# Designing a minibinder for a Hymenobacter DUF5071 protein

The target is a DUF5071 domain-containing protein from Hymenobacter.

Target sequence: MRTLTHLLESIEHSFTAEQERKALQLFDALSEAQIEELTSTQYVKSWQAGLVMRHLPVSRLVPYAAPLLVHLQDLNWPAAPYVADVLVAMGAPIVPALRRVFATDPNDGIWIINLIYNVIQRWEAPLARLLEAELIGYVRYAAPEGESIAALEALQRLLPTEEHRQLYDFLREAYEHNAALLGELREAFDCE

Starting binder: MRRESFDIYPPNGRDEPALRIPRSLYREVLFLVFRYFRRNSLPRRSPSFFFLLQLRLYFAIRRR

Structure prediction before any mutation:
């Protein structure tokens, strides 16, 4: 019997592109239970799991969008770069899961920043616009870790210049007693 | 619920034991790397972004 962990360990750093491609074909037959395991947070530290997830058809991974979003809580996790690519490729089907994260976990600003920069900002404007309301909500939250600044950056290509400027002015005023956040806000937009 | 510390891997390290870095320092370095990519018009999706992040975090810890 071959466990998912055992299968993953068969992929080696030294593989040529051809060896890698052949090894990845062995994962085409994973069961749905094995896909659920593969996409779980058990494997955030497995670059092989990331590589396999990027190889598989995105349609097989869509049901597991929620645990995949958790993979971006720490961008140093070996699977994170691969999962970021997967989430970008999925597109609109992951929007409900993204909305849930934005609505139910506002205390994790770094996770929100990572999702904005590594997923939403990598989408074309029509797709990114599906999150416009949530991004505006984060700007108006005036959050303390920089997620509001990341949200404002993501809105720049989505909103008319006047509306964007009004949100910028709101944050500048909200941060008036926080020199570090004001500095970061100005640096993000190069406004004087 | 939110993470108060983050994993750090050495440059070119495999699955070596991770060092931990405090949330505030991780956040500071994360924004420096984003700023670098924005100012140089570099795509944020590439392995070079994640590699640079790990490298900068590793040296931030090593300066201590």
């Amino acid at each position: 019997m071959r466990t998912l962990t055992h299968l993953l360990e068969s992929i080696e750093h030294s593989f040529t592109a051809e060896q890698e491609r052949k090894a990845l074909q062995l994962f085409d037959a994973l069961s749905e239970a094995q896909i659920e395991e593969l996409t779980s947070t058990q494997y955030v530290k497995s670059w092989q799991a990331g590589l396999v997830m990027r190889h598989l058809p995105v349609s097989r991974l869509v049901p597991y969008a929620a645990p995949l979003l958790v993979h971006l809580q720490d961008l140093n996790w070996p699977a994170a770069p691969y999962v970021a690519d997967v989430l970008v490729a999925m597109g609109a089907p992951i929007v409900p899961a993204l909305r849930r994260v934005f609505a139910t976990d506002p205390n994790d600003g770094i996770w929100i920043i990572n999702l904005i920069y590594n997923v939403i900002q990598r989408w074309e404007a029509p797709l990114a616009r599906l999150l416009e309301a949530e991004l505006i909500g984060y700007v108006r939250y005036a959050a303390p870790e920089g997620e509001s600044i990341a949200a404002l950056e993501a809105l720049q290509r989505l909103l008319p210049t006047e509306e964007h400027r009004q949100l910028y002015d709101f944050l500048r005023e909200a941060y008036e007693h926080n020199a570090a956040l004001l500095g970061e806000l100005r640096e993000a937009f190069d406004c004087e | 619920m939110r993470r108060e510390s983050f994993d750090i891997y050495p440059p070119n390290g495999r699955d070596e034991p991770a060092l931990r870095i405090p949330r505030s320092l991780y956040r500071e370095v994360l924004f420096l790397v984003f700023r670098y990519f924005r100012r140089n018009s570099l795509p944020r999706r590439s392995p070079s972004f994640f590699f640079l992040l790990q490298l900068r975090l590793y040296f931030a810890i090593r300066r201590r």

All structures and binding changes here are computed predictions, not laboratory measurements.

## The N-terminal region and first helix

What happens with R3E, D7Y, R14Y and R27H? Binder R3 hydrogen-bonds to target Q73, D7 pairs with target K45, R14 grazes target H13, and R27 forms a salt bridge with target E184.

Result: The variant is predicted to bind much more weakly and cannot be placed reliably. Removing three arginines beside a largely acidic surface may contribute.

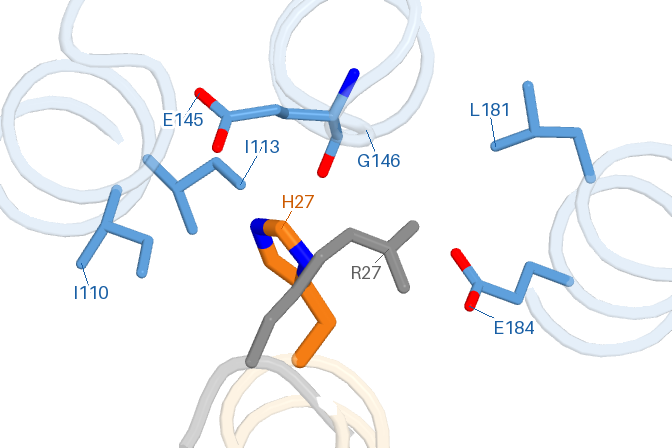
R27H near target I110, E145 and E184, with the old side chain gray, the new one orange and target residues blue. The close-ups each come from a single predicted structure, whose polar contacts are dashed; the text counts only contacts that most of the models share.

How do R23H, L30N and F34V fare? Binder R23 forms salt bridges with target D108 and E145, L30 brushes target I110 and I113, and F34 rests against target Y117.

Result: Predicted binding is weaker, and the binder's position is uncertain. Histidine probably cannot match arginine's reach and charge, while the other changes reduce hydrophobic surface.

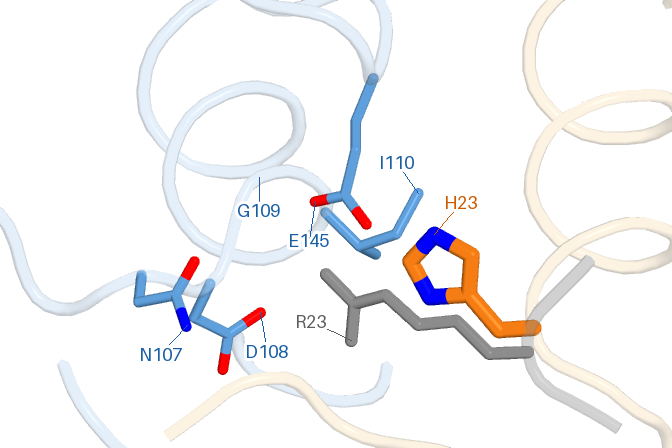
R23H beside target D108, I110 and E145.

What about L30H, L53M and L57A? Binder L30 lightly touches the target's I113 patch, L53 lies against target L75, and L57 skims target N76.

Result: This variant is expected to bind more weakly. H30 makes only glancing contact, M53 and A57 make nothing lasting, and binder F31 leaves target I113. The leucines may help hold both helices in place.

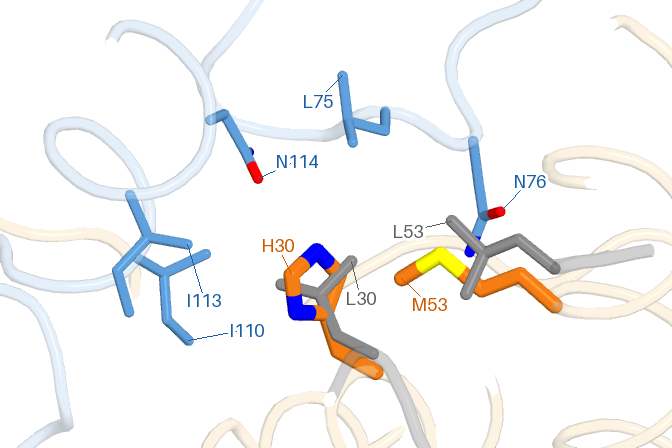
L30H and L53M near target L75, N76 and I113.

What does F6M do alone? Binder F6, on the first strand, lies against target D74 and I110.

Result: The model predicts weaker binding. M6 keeps D74 but loses I110, suggesting that a broad, rigid ring covers this spot better than a flexible chain.

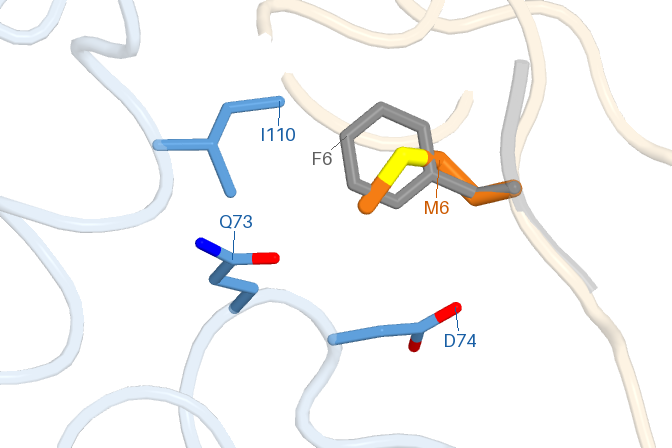
F6M beside target Q73, D74 and I110.

What follows from F6N, D7G, Y26F and Q54M? Besides binder F6's packing and D7's salt bridge, these changes involve Y26, which hydrogen-bonds to the backbone of target L75, and Q54, which touches target N76.

Result: Predicted binding is far weaker, with no dependable arrangement. Losing the F6 ring fits the previous variant, and losing Y26's hydroxyl could add to the cost.

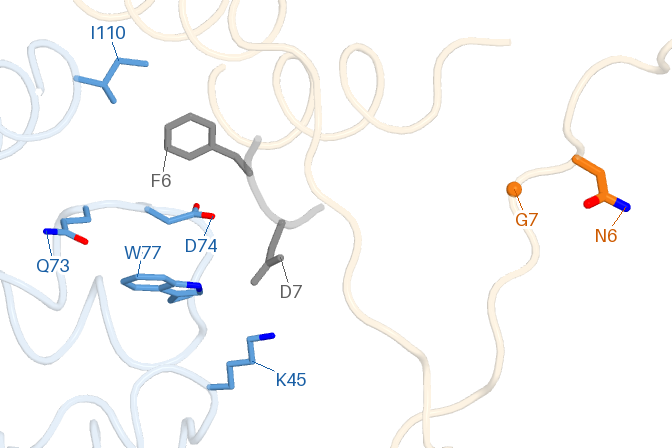
D7G and F6N overlaid on the incumbent's pose, near target K45, D74 and I110.

And R23F, Y26K, R38T and R44N? Binder R23 pairs with target D108 and E145, Y26 contacts target L75 and I110, R38 pairs with target E153, and R44 grazes target Y117.

Result: The variant is predicted to bind much more weakly, and no convincing complex emerges. Neither F23 nor T38 can form salt bridges, a plausible cause among several.

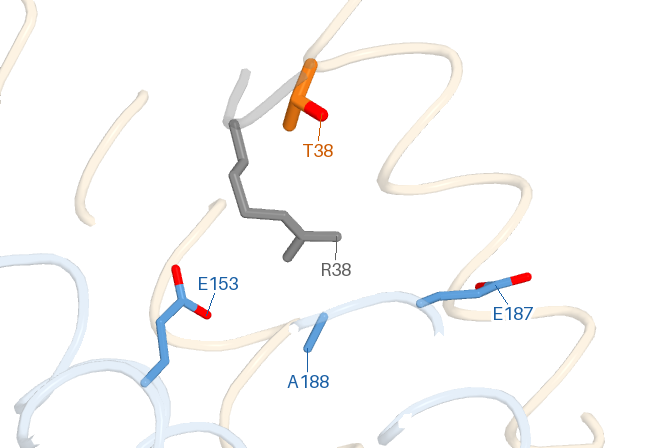
R38T overlaid on the incumbent's pose, near target E153, E187 and A188.

## The first strand and the loop between the helices

What does I8L do? Binder I8, on the first strand, only brushes target N76.

Result: It is predicted to bind more tightly and becomes the incumbent. L8 still only brushes N76, so its own contact does not explain the gain. Farther away, binder R38 and S46 gain hydrogen bonds to target Q156 and D85, respectively, hinting at a shift in seating.

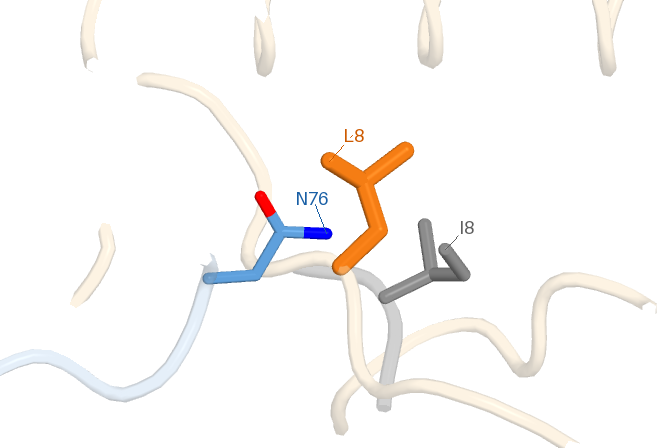
I8L next to target N76.

How do L30G, R45D, S46M and F50Y compare? Binder L30 skims target I113, and R45 has no stable partner. S46 hydrogen-bonds to target P81 and D85, while F50 nestles against target L75 and P81.

Result: The prediction is weaker binding. M46 touches more of the target but loses serine's hydrogen bonds, Y50 bonds to the backbone of target N76, and G30 loses contact. Glycine may also destabilize the first helix.

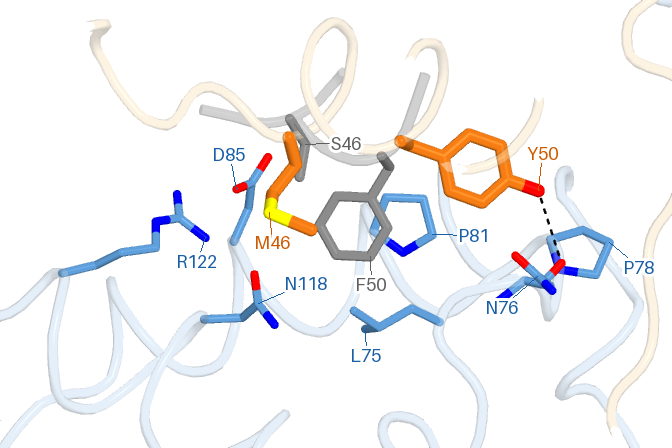
F50Y and S46M near target L75, N76, P81 and D85.

## The face toward target E145 and Y117

What comes of R23K, R27L and F34Y? Binder R23 pairs with target D108 and E145, R27 bonds to target E184 and the E145 backbone, and F34 lies against target Y117 and E153.

Result: The variant is expected to bind more weakly. K23 keeps E145 but loses D108, L27 retains only target I110, and Y34 adds a hydrogen bond to target N118. Arginine's forked tip may be what lets position 23 serve both acids.

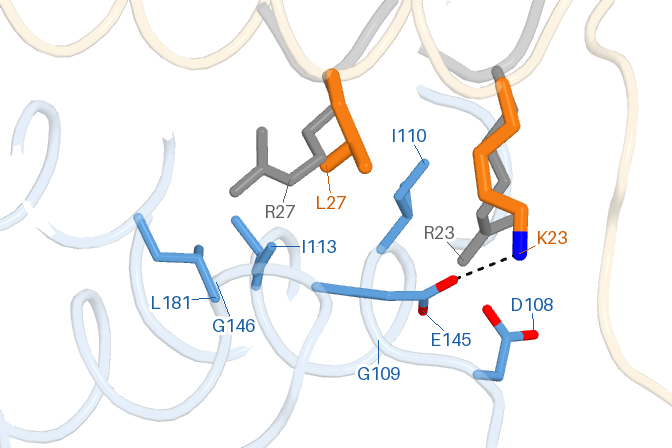
R23K and R27L near target D108, I110 and E145.

What about R2E, R3Y, Y9V and Y26F? Binder R2 pairs with target E145, R3 contacts target Q73 and W77, Y9 covers target N76 and P78, and Y26 bonds to the target's L75 backbone.

Result: Binding is predicted to be far weaker, and the placement is unresolved. E2 would face like charge at E145, although the other changes could matter as much.

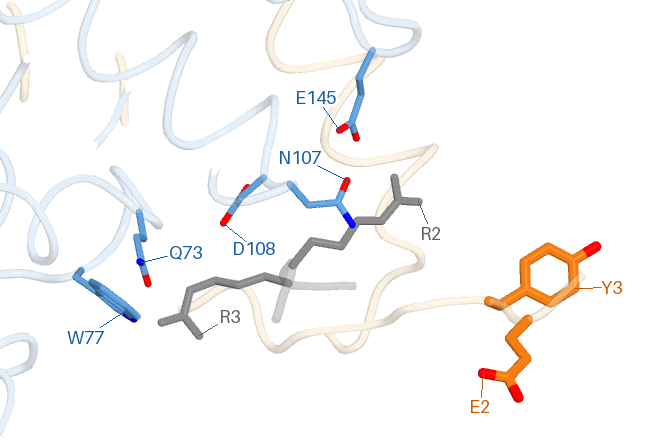
R3Y and R2E overlaid on the incumbent's pose, near target Q73, W77 and E145.

How do R27A, F34H, S48W and F49L fare? Binder R27 engages target I110, E145 and E184, and F34 rests on target Y117. On the second helix, S48 has no lasting contact and F49 grazes target L75.

Result: This variant is predicted to bind more tightly, and all four changes carry forward. H34 keeps Y117 and hydrogen-bonds to target E153, A27 makes only light contact, and W48 and L49 have no regular partners. A polar ring may suit position 34, though no change is isolated. R27's salt bridge appears dispensable here.

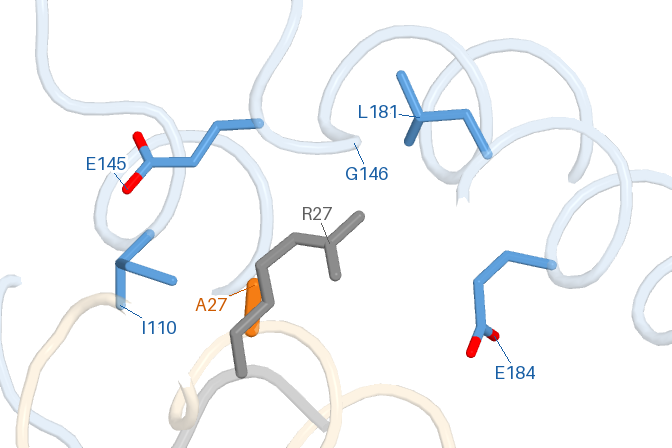
R27A near target I110, E145 and E184.

What happens with R2N, F6E, R35D and Q54W? Binder R2 and R35 pair with target E145 and E184, respectively, F6 covers target D74 and I110, and Q54 hydrogen-bonds to target N76.

Result: Much weaker binding is predicted, without a trustworthy structure. E6 and D35 would both put negative charge beside target acids, making repulsion a likely contributor.

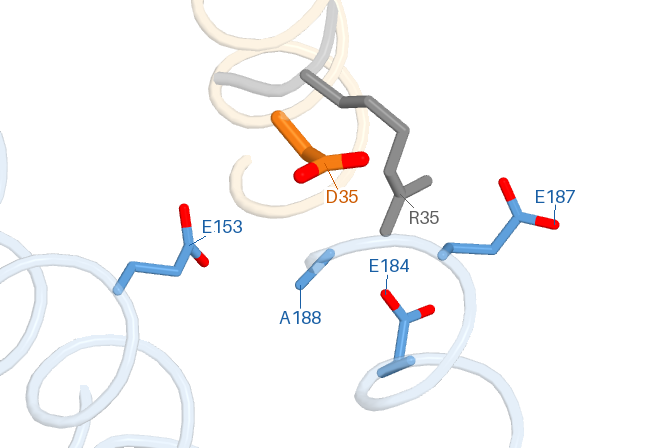
R35D overlaid on the incumbent's pose, near target E153, E184 and E187.

What do A18V, F31R and P43R do? Binder F31 lies against target I113, Y117, G146 and E184. Neither A18, on the second strand, nor P43, in a loop, makes sustained contact.

Result: The variant is predicted to bind much more tightly and takes over as incumbent. R31 hydrogen-bonds to the backbone of target E145 and rests against G146 and L181, while V18 and R43 still lack partners. Binder L30 settles onto target I113, and R38 bonds to target Y117, though H34 loses its bond to target E153. Arginine's greasy stem and polar tip may suit this mixed surface, but the other two changes could help indirectly.

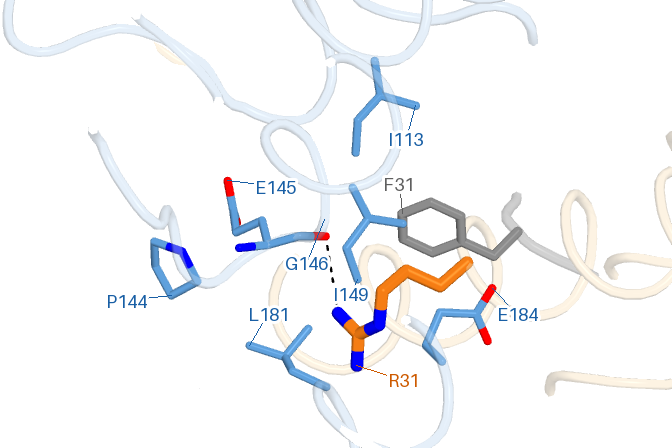
F31R near target I113, E145, G146 and L181.

## The binder's loops and the contacts at target Y117 and L75

What about Y9E, R44S and R45F? Binder Y9 spreads over target K45, N76 and P78, R44 sits near the like-charged target R122, and R45 skims target L75 and N118.

Result: Predicted binding is weaker. E9 forms a salt bridge with K45 but gives up the ring's packing, while S44 and F45 make only slight contact. The new charge pair and the relief near R122 apparently do not offset the losses.

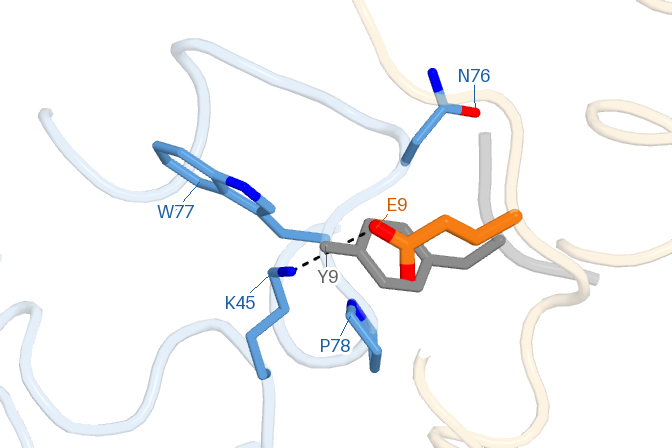
Y9E beside target K45, N76 and P78.

How do R14S, H34L and F50A compare? Binder R14 has no consistent partner, H34 rests against target Y117, and F50 covers target L75.

Result: The variant is expected to bind far more weakly. S14 grazes target P78 and L34 keeps Y117, but A50 no longer holds L75. Uncovering that hydrophobic residue may be costly.

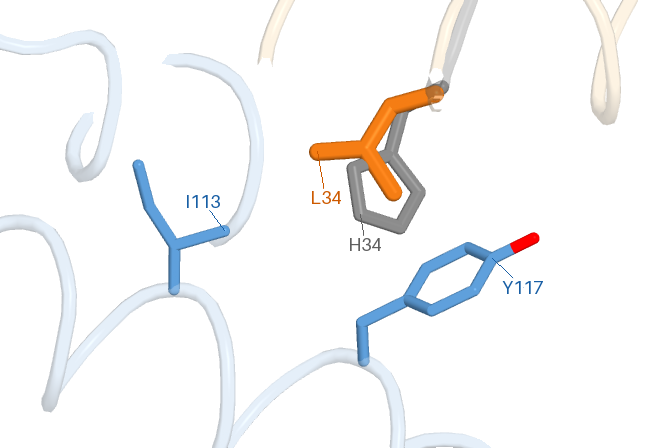
H34L near target I113 and Y117.

What does H34L do by itself? Binder H34, on the first helix, again starts against target Y117.

Result: It is predicted to bind more weakly. L34 touches both Y117 and target L75, but binder Y9 and Y26 lose their packing against target P78 and I110, respectively. A flat ring may seat the helix better. The previous variant's larger drop suggests that F50A, R14S or both added a penalty.

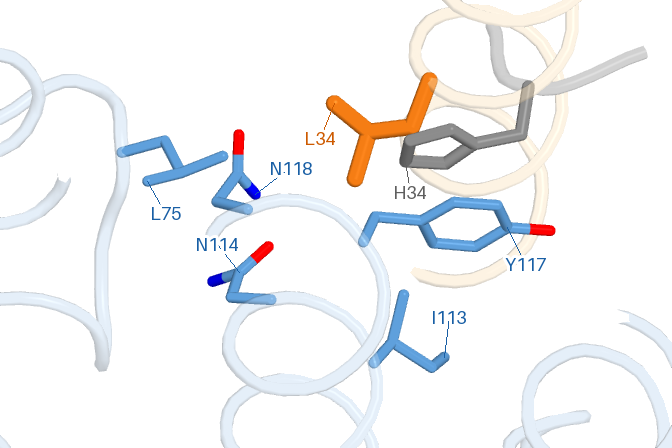
H34L among target L75, I113, Y117 and N118.

## What this target wants

The best design carries I8L, A18V, R27A, F31R, F34H, P43R, S48W and F49L. It is predicted to bind much more tightly than the start, with a confidently modelled interface.

Final binder: MRRESFDLYPPNGRDEPVLRIPRSLYAEVLRLVHRYFRRNSLRRRSPWLFFLLQLRLYFAIRRR

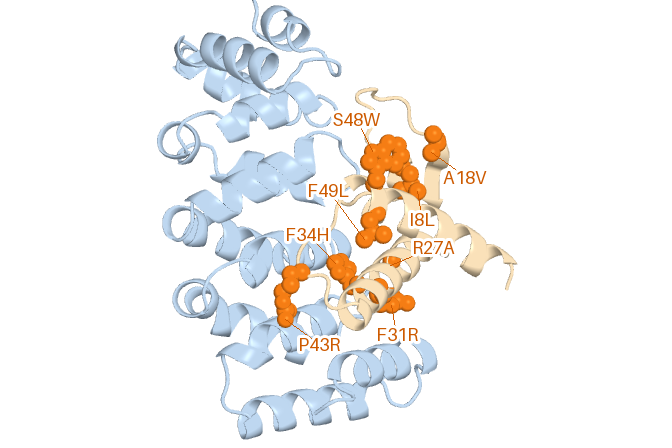
The final complex, with the target pale blue, the binder pale orange and changed side chains as orange spheres.

The predictions favor arginines facing the target's acidic patches. Binder R2 and R23 serve target D108 and E145, R3 meets target D74, and R35, R38 and R39 face the cluster of target E153, E184 and E187. Binder R31 combines a backbone hydrogen bond with packing against target L181, and alanine suffices at position 27.

They also favor rings and hydrophobic side chains between those patches: binder F6, Y26 and L30 around target I110, Y9 on target P78, H34 on target Y117, and F50 on target L75. Binder Y26 and Q54 supply hydrogen bonds to target N76.

Single changes support leucine over isoleucine at binder position 8, phenylalanine over methionine at 6, and histidine over leucine at 34. The other preferences rest on modelled contacts and combined changes. On that evidence, avoid placing acids beside the target's acids, replacing R23, stripping away the contacting rings, or making L30 polar or tiny.